# Side-chain replacements in a minibinder against a Roseomonas pentapeptide repeat protein

A tyrosine stood out at the binding site on the target, a pentapeptide repeat-containing protein from Roseomonas, because it offered the binder both a surface for packing and a backbone for hydrogen bonding. It belonged to a patch of loops that mixed aromatic, aliphatic and charged residues. An 88-residue minibinder against this patch was altered one replacement at a time, and each mutant was compared with the best design up to that point, termed the reference. The structures and all effects on binding were predictions from a structural model, plausible perhaps, but never measured.

Target sequence: MSDIPLAIAAPLRPGEVVELRGRRIEVPLDLSGRALGHLDLRGTVFAAPLRLAGTVFEGLAWFQDCRFEGGIDASGARFDRDARFDGAVFERQARFSGAEFRGTASFDGARFAALAELDHAVAFGNLSCDSARFADSVTLQDTECLGGFWCNAARFDGRVDLRGLEVHGRIWLRGASGEKGPEALLREITAYGFSWT

Starting binder sequence: PTKFQVQHLVGRALVEARIRGINLELVEDETPDGLRAVSRITFEDGSTIRVWATEDPDRVRIETSSGRNWEVEATVESIAAVFREIMS

Modelled complex:
């Protein structure tokens, strides 16, 4: 589908949703630095690298159940609404370093097969990784959660770097598992809010 | 400042003032200035501190649930100074 990148990048009319659900995109897609409208991409497979560095998502950013087979770079991206990656599979490195989440950032049930970078981010809503699985390393170094941080039942099978992670809202870590349990994870977080382990 | 800038300033002011045991949220709420997006800090006892932008782009208002109030520069340092005064 050679015109899919243009459809995604096109300016949207108020209320317009670009629906590319369940598609397979075989080519590298570079939308870095662009402003994107309302996107419903649920179930889409990105077989090649997806570059979203510095991209602004002005509307819906629905990536639920996507597969990122070639990796994703969303470093410095800004999500003006909710960013939804529920159930997504990241088969390569997933970069969200320096991202700004103005709504809820949900990675609930997502699976990260390789390095997950969520460092130096700013989250104004809740940052949720409930039931997420991190098969390799994850970093949230120096991320500012100006809302809640939720990792209930998350599995951390690799290294976890939470140095400088500041959380000002509610912290939920019940059932988190892996190399470190909930108490060890909480000790690494700079917790200004209330926590539940 | 925008509501996001205020929320960010408040988070950093809480760090500087070493205030813990709170819940920070960005909510729409009634203020003496009308309906505003406020950065609301809630303490375990239910008392609050609220911070919101005024029409002056360089200033914020701060109000406690007990009715104390300030208008200060929209900086981490100024907001943290008020937080320290409240907590003293």
């Amino acid at each position: 589908m050679s015109d899919i990148p243009l459809a995604i990048a096109a300016p949207l009319r108020p209320g317009e949703v670009v629906e590319l659900r369940g598609r397979r995109i075989e080519v590298p897609l570079d939308l870095s630095g662009r402003a994107l409208g309302h996107l419903d991409l649920r179930g889409t497979v990105f077989a090649a690298p997806l570059r979203l560095a510095g991209t602004v998502f002005e509307g819906l950013a629905w990536f639920q159940d996507c597969r990122f087979e070639g990796g994703i770079d969303a470093s410095g991206a800004r999500f003006d609404r909710d960013a939804r990656f529920d159930g997504a599979v990241f088969e390569r490195q997933a970069r969200f370093s320096g991202a700004e989440f103005r709504g809820t950032a949900s990675f609930d049930g997502a699976r990260f097969a390789a390095l997950a970078e969520l460092d130096h981010a700013v989250a104004f809503g809740n940052l949720s990784c409930d039931s997420a699985r991190f098969a390799d390393s994850v970093t949230l170094q120096d991320t500012e959660c100006l809302g809640g941080f939720w990792c209930n039942a998350a599995r951390f099978d690799g290294r976890v770097d939470l140095r400088g992670l500041e959380v000002h809202g509610r912290i939920w870590l019940r059932g988190a598992s892996g190399e470190k349990g909930p108490e060890a994870l909480l000790r690494e977080i700079t917790a200004y809010g209330f926590s539940w382990t | 400042p925008t509501k996001f800038q205020v929320q960010h300033l408040v988070g950093r002011a809480l760090v500087e003032a070493r205030i813990r045991g709170i819940n920070l949220e960005l909510v729409e709420d009634e203020t003496p200035d009308g309906l505003r997006a406020v950065s609301r800090i809630t303490f375990e006892d239910g008392s609050t501190i609220r911070v919101w932008a005024t029409e002056d782009p360089d200033r914020v208002r701060i109000e406690t649930s007990s009715g104390r109030n300030w208008e200060v520069e929209a900086t981490v340092e100024s907001i943290a100074a008020v937080f320290r005064e409240i907590m003293s």

In the starting model, the binder's first helix lay against target residues Arg102, Val122, Phe124, Glu144 and Leu146 and reached the tyrosine, Tyr192. The following loop and the first strand ran past target Ala191, Tyr192, His168 and Arg170, while a separate binder loop touched target Phe194.

## The loop beside target Tyr192

The G21Y replacement put an aromatic side chain on binder Gly21, a loop residue whose backbone was hydrogen-bonded to that of target Tyr192. By the score, the mutant was far inferior to the starting design. Tyr21 packed against Tyr192 and formed a hydrogen bond with target His168, but the original backbone bond was gone. Binder Arg20 also lost its bond to the backbone of target Ala191, and binder His8 its packing against target Val122 and Glu144. The ring was probably accommodated at the cost of disturbing the loop and the seating of the helix.

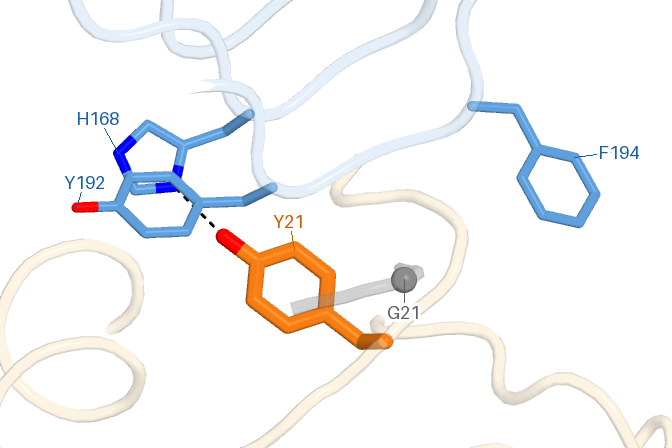
G21Y is shown with target His168, Tyr192 and Phe194, with the old side chain in gray, the new one in orange and target residues in blue. In every panel, a dashed line is a polar contact in that particular model; the text counts only contacts that most of the models share.

## The helix along target Phe124 and Glu144

Binder Phe4, near the start of the first helix, rested against target Arg102 and Phe124, and F4D exchanged it for a small acidic residue. This mutant proved far inferior to the reference. The complex could not be modelled with confidence, so no contacts could be assigned to Asp4. Although aspartate can pair with arginine, the result suggested that this spot needed the broad nonpolar surface of a ring.

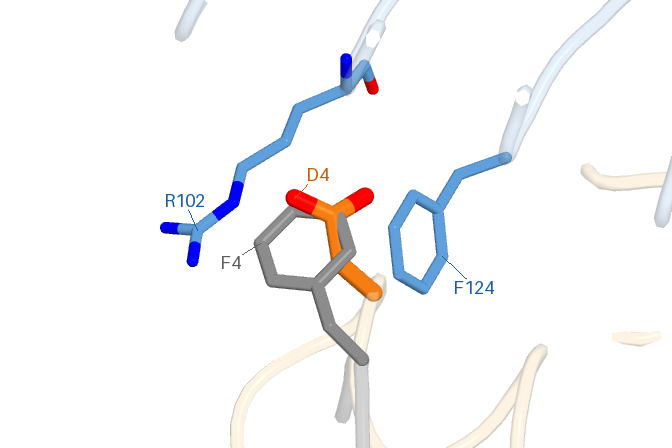
F4D is shown with target Arg102 and Phe124.

Further along the helix, binder Arg12 formed a salt bridge with target Glu144, and R12K substituted lysine. The score left mutant and reference about level, and the replacement was not kept. Lys12 made the same salt bridge, so either positive group apparently served in this background.

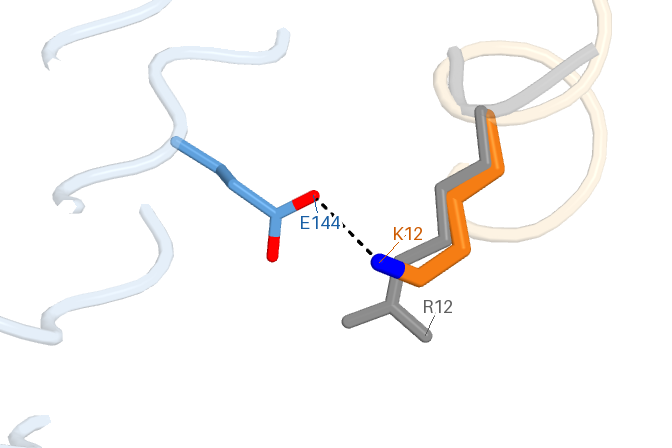
R12K is shown beside target Glu144.

R12E reversed the charge of the same binder residue, the partner of target Glu144. The resulting design was inferior by the score. Glu12 had no stable contact with the target, and packing was lost between binder His8 and Glu144 and between binder Ile22 and target His168, although binder Asn23 gained a contact with target Phe194. Trading an attractive charge pair for neighboring acids was the likely cause.

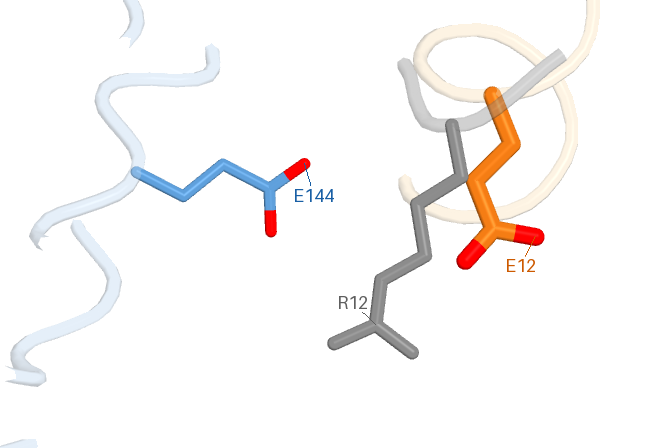
R12E is shown beside target Glu144.

## The strand and loop near target Arg170 and Tyr192

In the binder's first strand, Asn23 lay against target Arg170, and N23E replaced it with a longer, negatively charged side chain. The mutant was superior by the score and became the reference. Glu23 kept the packing against Arg170, added a salt bridge to it and reached target Phe194. Elsewhere, binder Leu14 came into contact with target His168, while binder Ile22 left His168 and gained a backbone hydrogen bond with target Gly193. The improvement most plausibly came from giving the target arginine a complementary charge.

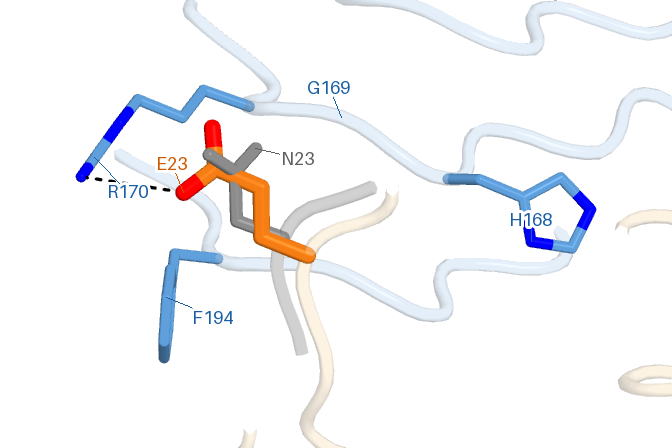
N23E is shown with target His168, Gly169, Arg170 and Phe194.

With N23E carried forward, G21K placed lysine at binder Gly21, still the backbone partner of target Tyr192. It was inferior to the new reference. Lys21 preserved that bond, but the contact of binder Leu14 with target His168 and the bond from binder Ile22 to target Gly193 both disappeared. Glycine can adopt backbone angles that are strained for other residues, and the loop may have relied on this freedom.

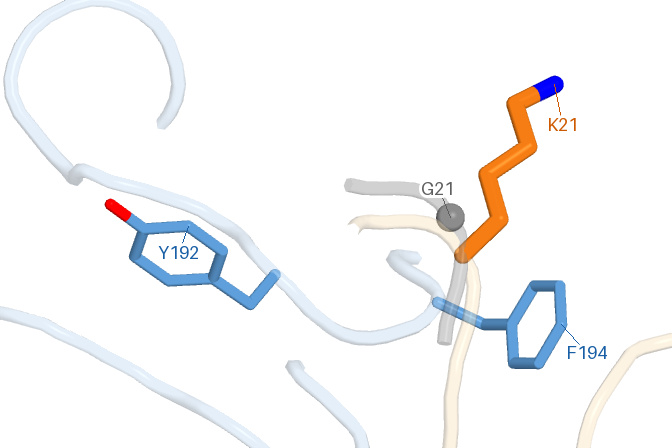
G21K is shown with target Tyr192 and Phe194.

## The helix face toward target Leu146, His168 and Tyr192

Binder Gly11, in the first helix, only grazed target Leu146 and His168. G11M gave it a flexible, nonpolar side chain. By the score, the result was far inferior. Met11 did pack against target Glu144, Leu146 and His168, but its neighbors lost ground: binder Gln7 no longer bonded to the Leu146 backbone, binder His8 no longer packed against Leu146, and binder Leu14 parted from His168. The methionine seemed to act as a wedge where the helix needed to approach closely.

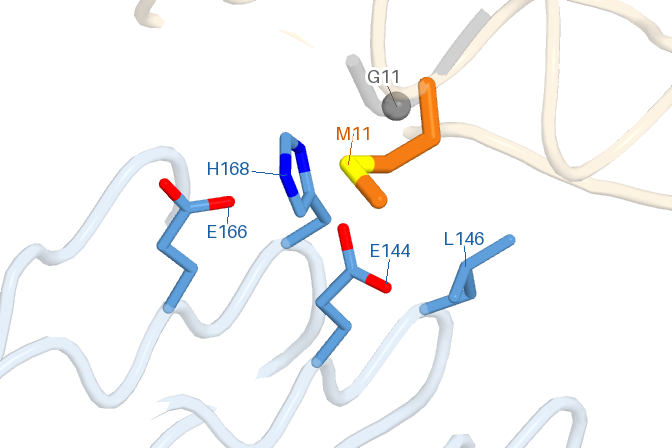
G11M is shown with target Glu144, Leu146, Glu166 and His168.

One helical turn later, binder Val15 sat against target Tyr192, and V15I enlarged it by a single carbon. The mutant was far inferior to the reference. Ile15 touched target His168 as well as Tyr192, while binder Leu14 lost its contact with His168 and binder Ile22 its backbone bond to target Gly193. Crowding was a possible cause, but these modest shifts did not account for the size of the decline.

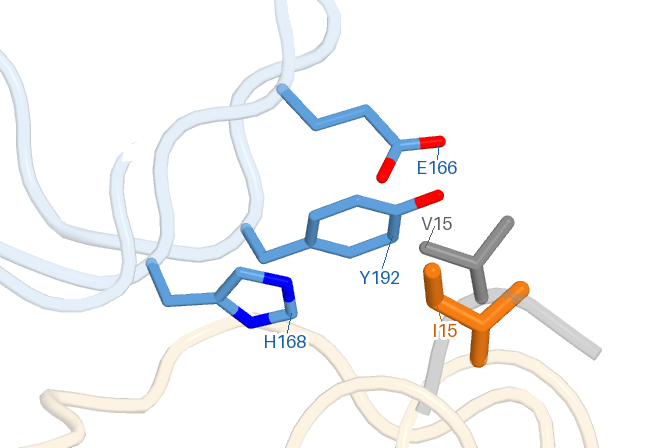
V15I is shown with target Glu166, His168 and Tyr192.

G11L introduced a branched side chain at binder Gly11, where contact with target Leu146 and His168 had been marginal. The score marked this design as far inferior, and no reliable arrangement of the complex emerged. Taken with the methionine mutant, it suggested that the sparse contacts of the glycine did not signal room for a large hydrophobic group.

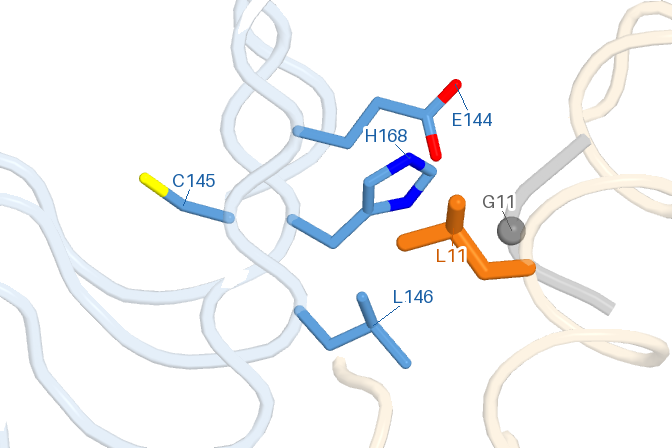
G11L is shown with target Glu144, Cys145, Leu146 and His168.

## The binder arginines facing target Tyr192 and Glu144

In the reference, binder Arg20 leaned on target Tyr192 from the loop. R20M kept a long side chain there but removed the charge, and it was inferior by the score. Met20 still packed against Tyr192, whereas the backbone bond between binder Ile22 and target Gly193 was lost. Arginine may have suited this position because its cationic group can interact with an aromatic ring or donate a hydrogen bond, as it had to target Ala191 in the starting model.

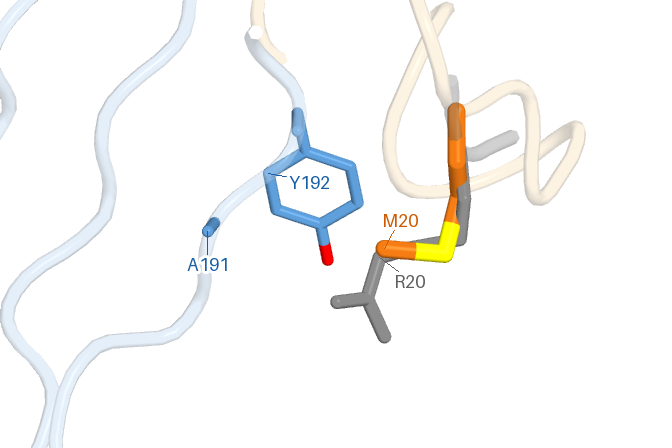
R20M is shown with target Ala191 and Tyr192.

R12K was then made in the N23E background, again altering the binder's salt bridge with target Glu144. This time the mutant was inferior to the reference. Lys12 retained the bridge, and the differences lay elsewhere. Binder Ile22 and Leu24 gained packing against target His168 and Leu146, respectively, while binder Leu14 lost His168 and Ile22 lost its bond to target Gly193. Those lost contacts had arrived with N23E, which might explain why lysine was tolerated earlier, though the contacts gave no firm answer.

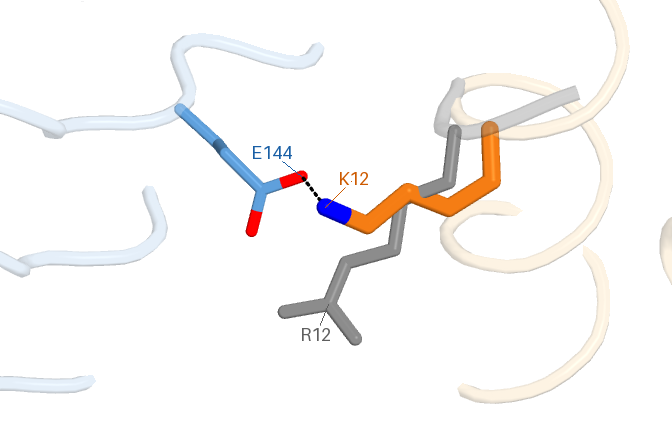
R12K is shown with target Glu144.

## The strand along target His168

Binder Leu24 packed against target His168, and their backbones shared a hydrogen bond. L24S made this strand residue small and polar. The design that resulted was far inferior by the score. Ser24 kept both kinds of contact, so the contact pattern did not explain the outcome. Leucine presumably buried more nonpolar surface, or supported the strand within the binder's own fold.

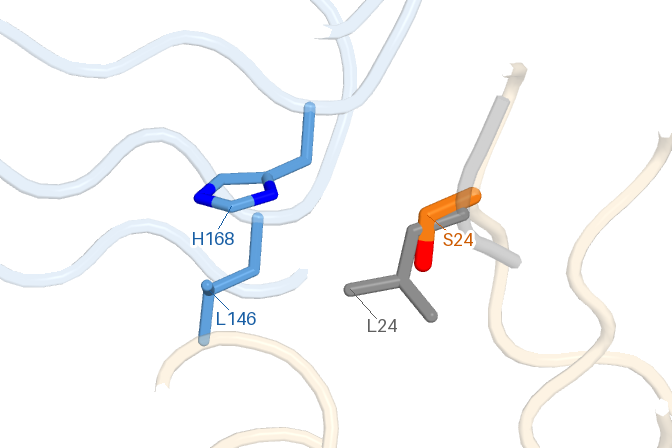
L24S is shown with target Leu146 and His168.

At the start of the same strand, binder Ile22 packed against target Tyr192 and made backbone hydrogen bonds with target Tyr192 and Gly193. I22Y replaced it with tyrosine. This mutant was far superior by the score, and N23E+I22Y became the reference. Tyr22 packed against both target His168 and Tyr192 and formed a hydrogen bond with His168. The earlier backbone bonds at this position were no longer seen, nor was the contact of binder Leu14 with His168. A ring with a polar tip, engaging both target residues at once, apparently outweighed those losses.

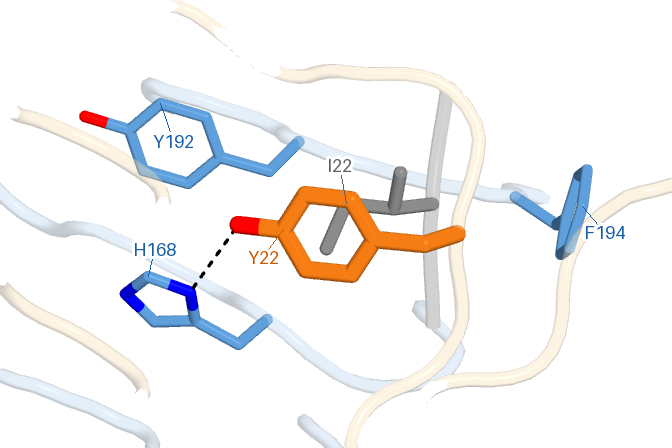
I22Y is shown with target His168, Tyr192 and Phe194.

## The loops near target Tyr192 and Phe194

On the N23E+I22Y background, G21N placed asparagine at binder Gly21, which remained bonded to the backbone of target Tyr192. The mutant came out inferior to the reference. Asn21 kept that bond, and binder Tyr22 even gained a backbone bond to target Phe194, so the decline was not evident from the contacts. Since tyrosine, lysine and asparagine had each fallen short of glycine, a preference rooted in loop geometry was the simplest inference.

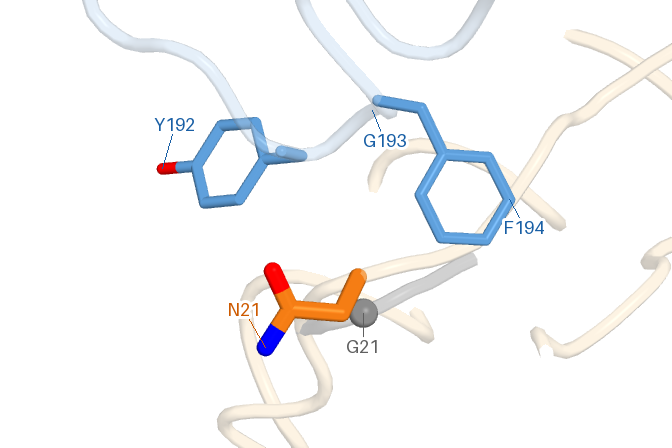
G21N is shown with target Tyr192, Gly193 and Phe194.

Binder Glu44 touched target Phe194 from a separate loop, and E44K reversed its charge. By the score the mutant was comparable to the reference, which was retained. Lys44 lay against Phe194 as well, suggesting that the contact depended on the aliphatic stem common to both side chains more than on charge.

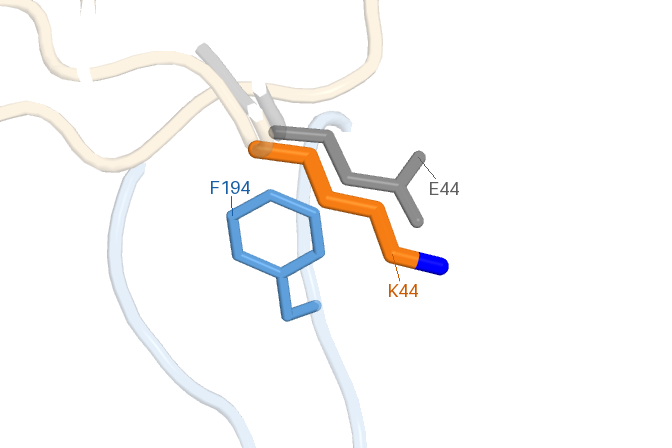
E44K is shown beside target Phe194.

## The interface as a whole

The best design overall was N23E+I22Y. It was far superior to the starting design by the score, and its interface was predicted with confidence.

Final binder sequence: PTKFQVQHLVGRALVEARIRGYELELVEDETPDGLRAVSRITFEDGSTIRVWATEDPDRVRIETSSGRNWEVEATVESIAAVFREIMS

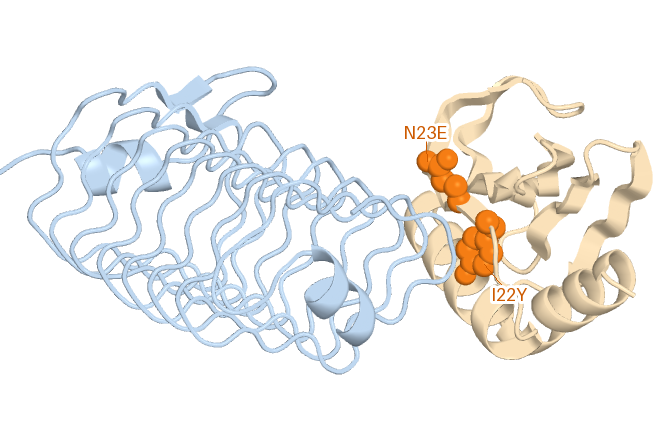
The whole final complex is shown with the target in pale blue, the binder in pale orange and the side chains that differ from the start as orange spheres.

The predictions favored a binder strand with side chains matched to the target loops: tyrosine at position 22 against target His168 and Tyr192, glutamate at 23 opposite target Arg170, and leucine at 24 against target Leu146 and His168. On the binder helix, they favored phenylalanine at position 4 against target Arg102 and Phe124, and a positive residue at 12, preferably arginine, opposite target Glu144. Binder Gln7 and His8 supplied further packing and hydrogen bonds but were never varied. In the binder loops, arginine was preferred to methionine at position 20, while 44 accepted either charge.

The predictions argued against added bulk at binder Gly11, Val15 and Gly21, even where it created new contacts, against an acid facing target Glu144, and against small polar residues in place of binder Phe4 or Leu24. Predicted binding was best when the helix and loop kept their small residues next to the target and the strand supplied the added aromatic and charged contacts.